Q: The target is the PilZ domain of VCA0042, a cyclic di-GMP binding protein from Vibrio cholerae: QLRKEPRFELNLAGKVLFDEHRGDCELRDLSRSGCRFITPPLGKTYQVGDLVALEIFSDLRGTKTFPPLTGKICNLQRSLHHARYGLEFNEEGRNNAKNL

The starting binder is an antibody Fv: VH: QVQLQESGPGLVKPSQTLSLTCSFSGFSLDDEDIAVGWIRQPSGKGLEWLAHIAVGDKTHYNPSLKSRLTISKDTSKNQVSLKITSVTAADTAVYFCARVYRILRTFDSWGQGTLVTVSS VL: DIQMTQSTSSLSASVGDRVTITCRASQSIDNLLNWYQQKPGKAVKLLIYWDTFLESGVPSRFSGSGSGTDYTLTISSLQQEDFATYFCQQFIRLSFTFGQGTKLEIK

The predicted pose of the binder on its target:
Amino acid sequence: QLRKEPRFELNLAGKVLFDEHRGDCELRDLSRSGCRFITPPLGKTYQVGDLVALEIFSDLRGTKTFPPLTGKICNLQRSLHHARYGLEFNEEGRNNAKNL
Amino acid sequence: QVQLQESGPGLVKPSQTLSLTCSFSGFSLDDEDIAVGWIRQPSGKGLEWLAHIAVGDKTHYNPSLKSRLTISKDTSKNQVSLKITSVTAADTAVYFCARVYRILRTFDSWGQGTLVTVSS
Amino acid sequence: DIQMTQSTSSLSASVGDRVTITCRASQSIDNLLNWYQQKPGKAVKLLIYWDTFLESGVPSRFSGSGSGTDYTLTISSLQQEDFATYFCQQFIRLSFTFGQGTKLEIK
Repeated sequence: QLRKEPRFELNLAGKVLFDEHRGDCELRDLSRSGCRFITPPLGKTYQVGDLVALEIFSDLRGTKTFPPLTGKICNLQRSLHHARYGLEFNEEGRNNAKNL
Repeated sequence: QVQLQESGPGLVKPSQTLSLTCSFSGFSLDDEDIAVGWIRQPSGKGLEWLAHIAVGDKTHYNPSLKSRLTISKDTSKNQVSLKITSVTAADTAVYFCARVYRILRTFDSWGQGTLVTVSS
Repeated sequence: DIQMTQSTSSLSASVGDRVTITCRASQSIDNLLNWYQQKPGKAVKLLIYWDTFLESGVPSRFSGSGSGTDYTLTISSLQQEDFATYFCQQFIRLSFTFGQGTKLEIK
């Protein structure tokens, strides 16, 4: 069977943009084809199929040195502590992920 | 390869409805990442976004003008239309259509614009 | 809604100059801002998206920077083809507003 893509675990703060909403997120892992991120449990709920952009900060002051990670929500798990999302990159998101 | 072209009446009398059509090629409005929108520029002034429309007839309007605007699309003809009701001299402008990349909120390809003059 | 102000309407410069064009938002926009170039008789061109990222095909002499309410577009060494009008545009909440534009003229 084919090997899985390498996946980096990280904890980087950011924002998720969807339609008129811009909310807090934290990037938790990253691969060539996608990433996972979490959001606060009482915030906006994104759905599978939603097109989102993630702006990921490089420091605690909110510095943005990475181009946005773009793609489609492909899964979600909610708990009392957070909502966890998988994001499948589109072509632009795959290109931008190389720069993280 | 991506091209957009505006067509409009040139001259419209006050109180009438202004109708504009954008014909485009090189992309499809079936692409959920894409919308087509309208921006105008009065002579010697800045740019003003009017509206855009995406797959599933998802529409967004400039709130200050929303009551006078109607945007619609014909995906099979690769056309988007805008109507502005009750025009006045303040609606005299060059009107542009542009492709919107929805996820990044950019107007990444523009037509060359068409002048519409509102005059009695 | 958020007002975008480009306080300089016209700017004169020579080929080779370093040029800066400023844009101020009426409230913080957290780098959610794009820059466009307009030449007479030509389609408007996206230059920079999300404050600092160059659109494909845009020369590296263009750059964007800023934070909070204050943003700049810089052309590091002005070329003949760069004489144009430049607009900033904010995109918070899909309610887009543009600055009034800064016309860059040959000295």

What is the site like?

A: On the target's strands, hydrophobic L17, L51, V52 and A53 lie among R22, E55, T70 and K72. Loops add D19, E20, N90 and the stretch from K64 to P68, and a helix supplies E92. Every binding outcome here, like every structure, is computed rather than measured. HC and LC mark the binder's heavy and light chains, each numbered sequentially.

Q: Trial 1 combines HC R105H in CDR-H3 with LC T52R/I92L in CDR-L2 and CDR-L3. What do the original residues touch, and what happens?

A: The starting design has no reliable placement on the target, so its contacts are unknown. The variant is predicted to bind just as poorly and cannot be placed either.

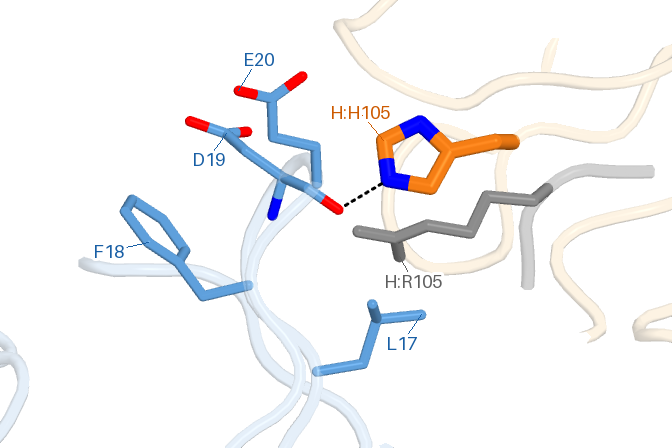
HC R105H is shown with the old side chain in gray, the new one in orange, and target L17, D19 and E20 in blue. In every panel, a dashed line is a polar contact in that particular model; the text goes by what most predictions agree on, which may be fewer bonds.

Q: Trial 2 tries HC E32D/R105H with LC D51A, shortening an acid in CDR-H1 and removing one from CDR-L2. What is the result?

A: Predicted binding stays equally poor. No clear binding position emerges, and the start remains the best design so far.

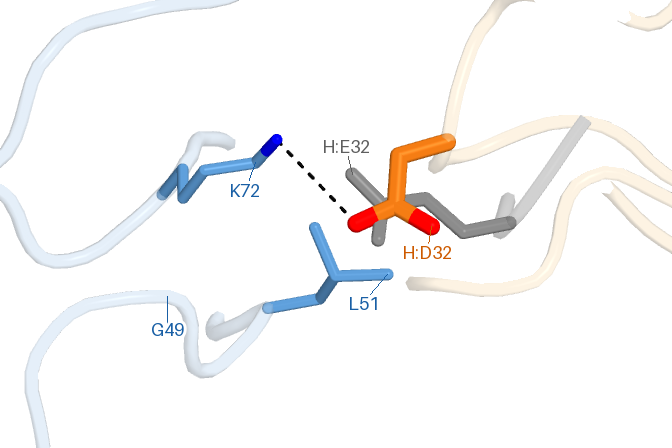
HC E32D is shown with target G49, L51 and K72.

Q: Trial 3 makes conservative swaps in CDR-H1 and CDR-H3, HC I34L/R105K. How do they fare?

A: They are predicted to leave binding where it was. With a reshaped hydrophobic side chain and a different positive one, the antibody's position is still uncertain.

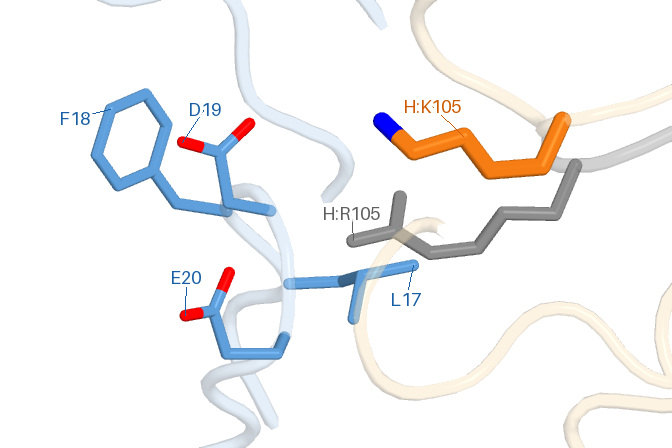
HC R105K appears with target L17, D19 and E20.

Q: Trial 4 makes CDR-H3 more negative through HC Y101D/R105Q. Does that matter?

A: This design is predicted to bind no more tightly than the start, and it offers no dependable contacts to interpret.

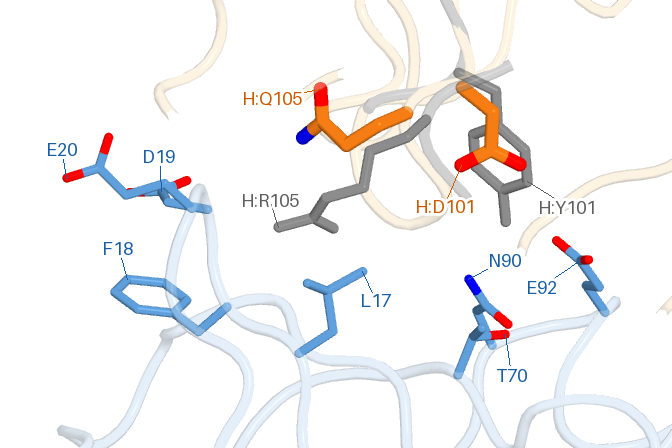
HC Y101D/R105Q is shown with target L17, D19, T70, N90 and E92.

Q: Trial 5 replaces a leucine in each chain's third CDR, with HC L104Y and LC L94M. What follows?

A: Binding is expected to be as poor as before. The aromatic ring and flexible methionine leave the placement unresolved.

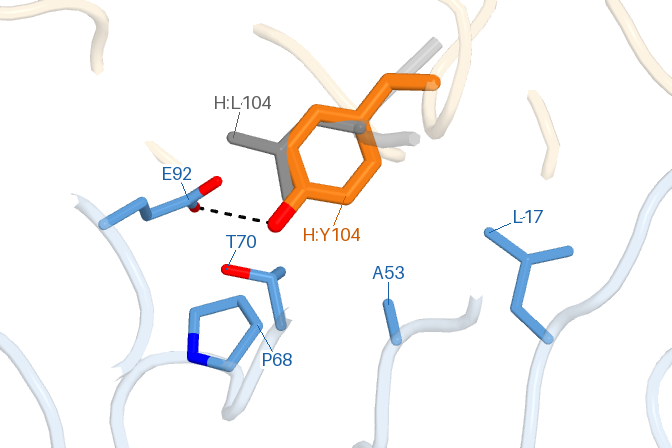
HC L104Y appears with target A53, P68, T70 and E92.

Q: Trial 6 is HC E32I/R105K, which makes an acidic CDR-H1 position hydrophobic and keeps the charge in CDR-H3. How does it compare?

A: Predicted binding is unchanged, again without a settled position. None of the mutations up to here is carried forward.

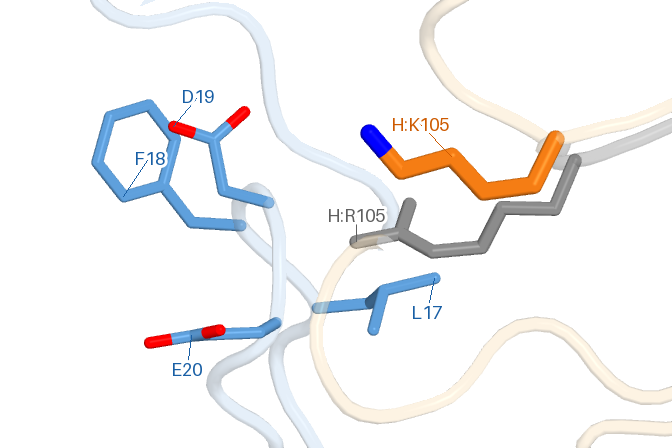
HC R105K is drawn with target L17, F18, D19 and E20.

Q: Trial 7 makes LC N31E/Y49V/R93K, in CDR-L1, the framework and CDR-L3 respectively. What happens?

A: The variant is predicted to bind far more tightly and becomes the best design so far. The antibody now has a defined position. LC K93 rests against target E20, LC V49 makes no consistent contact, and LC E31 sits near target E55, which would normally repel it. Removing the bulky framework tyrosine might let neighboring LC W50 settle against the target, but that is an inference, and no single mutation can take the credit.

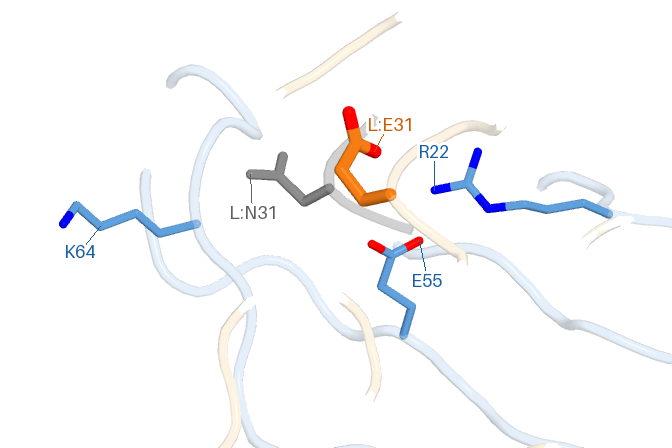
LC N31E is shown with target R22, E55 and K64.

Q: Trial 8 applies LC E31N/I92L to that design. LC E31 is beside target E55, and LC I92 grazes target D19 and E20. What is the effect?

A: The prediction is that binding probably diminishes, so both are dropped. LC N31 has no stable contact, and LC L92 still only brushes the same acids. Elsewhere, HC Y101 meets target T70, LC F53 meets target T65, and LC K93 gains a salt bridge to target E20. These apparent gains do not explain the outcome.

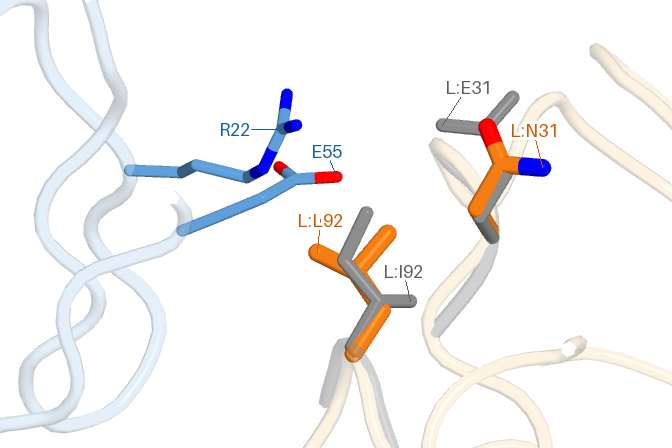
LC E31N/I92L appears with target R22 and E55.

Q: Trial 9 pairs HC D33Y with LC L94K. HC D33, in CDR-H1, touches and hydrogen-bonds to target N90. LC L94 lies against target E20 and forms a backbone hydrogen bond with it. How does the pair do?

A: It is predicted to diminish binding greatly and is discarded. The antibody can no longer be placed reliably. Tyrosine may be too bulky beside target N90, or lysine may disturb the fit of CDR-L3 despite the opposite charge on target E20. Either or both could be responsible.

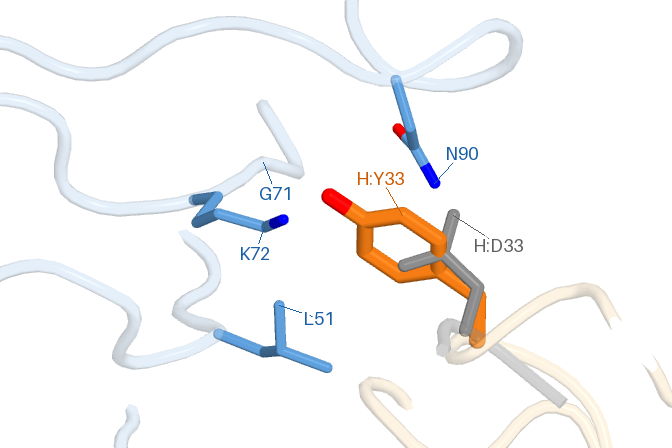
HC D33Y is shown with target L51, K72 and N90.

Q: Trial 10 combines HC D33E with LC T52R. The aspartate bonds to target N90, while the CDR-L2 threonine has no lasting contact. What comes of it?

A: Together they are predicted to boost binding, and this becomes the best design so far. HC E33 keeps the hydrogen bond to target N90 and also reaches target L51, while LC R52 has no consistent partner. Glutamate's extra methylene plausibly adds packing while preserving the polar contact, though its effect is not isolated.

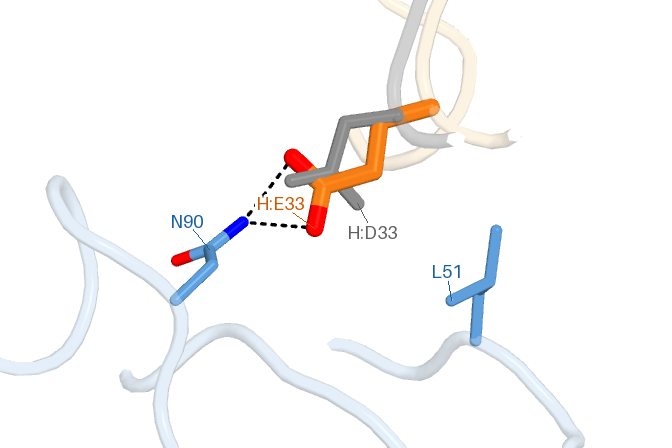
HC D33E appears with target L51 and N90.

Q: Trial 11 is LC W50R/L94H. The CDR-L2 tryptophan covers target L17, A53, E55 and P68, and the leucine has its packing and backbone bond with target E20. What is predicted?

A: This design is predicted to bind far more weakly, so neither mutation stays. Its position on the target becomes uncertain. Arginine could pair with target E55 in principle, but it seems a poor substitute for a broad ring over mostly nonpolar residues. However, LC L94 is also replaced in trial 9, with the same result, so losing that leucine could account for both.

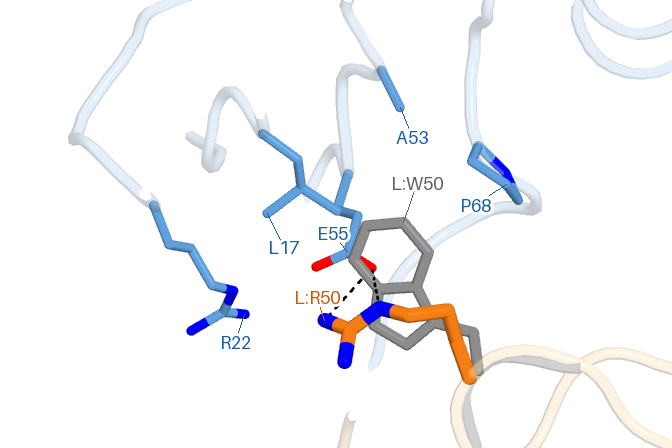
LC W50R is shown with target L17, A53, E55 and P68.

Q: Trial 12 makes HC Y101D and LC K93R. HC Y101 hydrogen-bonds to target T70, N90 and E92 and leans on that glutamate, while LC K93 rests on target E20. What changes?

A: Predicted binding is about the same, and the mutations are not kept. HC D101 has no persistent contact, LC R93 only skims target E20, and LC L94 loses its backbone bond there. Meanwhile, HC L104 reaches target E92, LC D30 and E31 engage target K64, and LC E31 is no longer close to target E55. These shifts may compensate for the missing tyrosine.

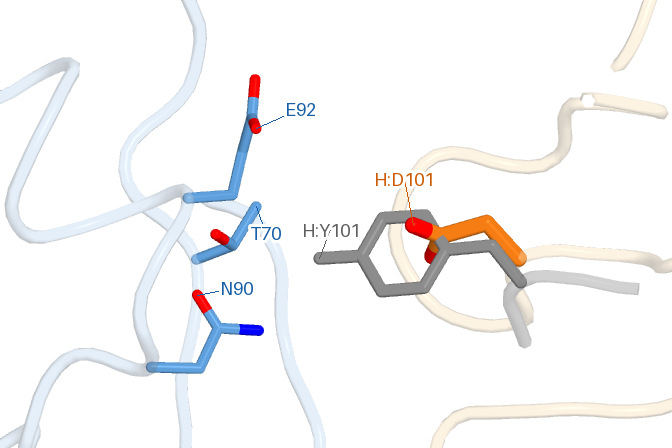
HC Y101D appears with target T70, N90 and E92.

Q: Trial 13 tries LC R52H/F91W. LC R52 has no regular partner, and LC F91, in CDR-L3, sits against target L17. How does it go?

A: It is predicted to bind more weakly, with some doubt, and is set aside. LC H52 touches target K64 and bonds to its backbone, while LC W91 stays on target L17. LC W50 gains a backbone bond to target K64, LC I92 takes over from LC D30 in packing against target R22, and HC Y101 loses its bond to target T70. The larger ring may nudge the loops, but the contacts give no clear cause.

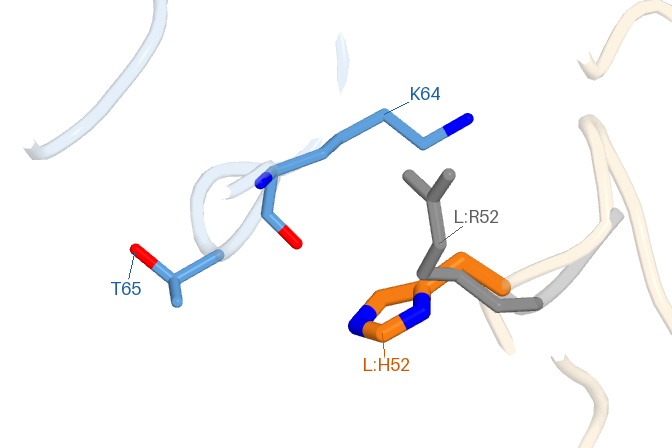
LC R52H is shown with target K64 and T65.

Q: Trial 14 joins HC R105H with LC I92L. HC R105 lies against target L17 and D19 and bonds to the latter's backbone, while LC I92 brushes target D19 and E20. What is the outcome?

A: Tighter binding is predicted, making this the best design so far. HC H105 only grazes target D19, LC L92 only grazes target E20, and HC Y101 loses its bond to target T70, so the contacts do not account for the gain. Both mutations also appear in trial 1, and LC I92L in trial 8, without benefit, which suggests that their value depends on the surrounding sequence.

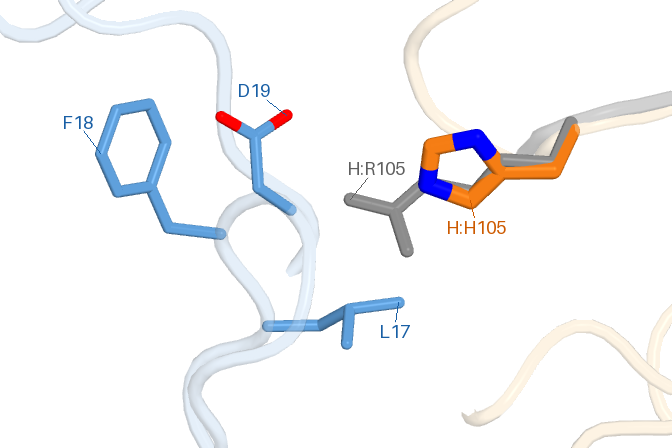
HC R105H appears with target L17, F18 and D19.

Q: Trial 15 makes HC E32D and LC K93R. HC E32 touches target L51 and forms a salt bridge with target K72, while LC K93 now hardly reaches target E20. What results?

A: The variant is predicted to bind about as tightly, and neither mutation is retained. HC D32 keeps the salt bridge but leaves target L51, while LC R93 packs and forms a salt bridge with target E20. HC Y101, HC I103 and LC E31 gain contacts with target T70, V52 and K64 respectively, and LC D30 loses its packing against target R22. The gains and losses may cancel.

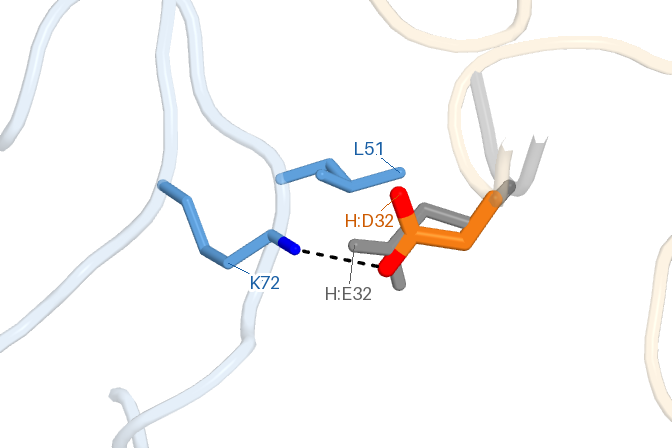
HC E32D is shown with target L51 and K72.

Q: Which design is best overall?

A: The one from trial 14, carrying HC D33E/R105H and LC N31E/Y49V/T52R/I92L/R93K. It is predicted to bind far more tightly than the start, with moderate confidence in the modelled interface.

Its sequence is: VH: QVQLQESGPGLVKPSQTLSLTCSFSGFSLDDEEIAVGWIRQPSGKGLEWLAHIAVGDKTHYNPSLKSRLTISKDTSKNQVSLKITSVTAADTAVYFCARVYRILHTFDSWGQGTLVTVSS VL: DIQMTQSTSSLSASVGDRVTITCRASQSIDELLNWYQQKPGKAVKLLIVWDRFLESGVPSRFSGSGSGTDYTLTISSLQQEDFATYFCQQFLKLSFTFGQGTKLEIK

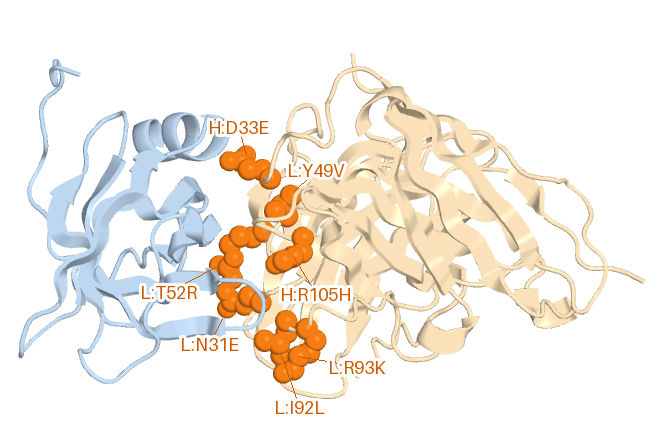
The final complex shows the target in pale blue and the binder in pale orange, with side chains that differ from the start as orange spheres.

Q: What does this target want from a binder?

A: The predictions favor nonpolar and aromatic side chains over its strands and proline-bearing loop. HC I103 covers target L51, A53 and T70, HC L104 meets target P68 and T70, and LC L32 touches target L17. LC W50 spans target A53, E55 and P68, while LC F53 lies along target K64 and F66 to P68.

Around that patch, they favor acids facing the target's basic residues: HC E32 with target K72, LC D30 with target R22, and LC E31 with target K64. That last salt bridge may offset the repulsion from target E55. Glutamate at HC 33 suits target L51 and N90, and leucine at LC 94 fits against target D19 and E20. HC Y101 bonds to target N90 and E92 but appears replaceable. LC N31E/Y49V/R93K is best treated as a set, since the largest predicted gain comes with all three.

The predictions argue most strongly against HC D33Y with LC L94K, and against LC W50R/L94H, so the cautious choice keeps LC W50, LC L94 and an acid at HC 33. They give little support to adding contacts for their own sake, since neither design that gains a salt bridge to target E20 is predicted to bind more tightly.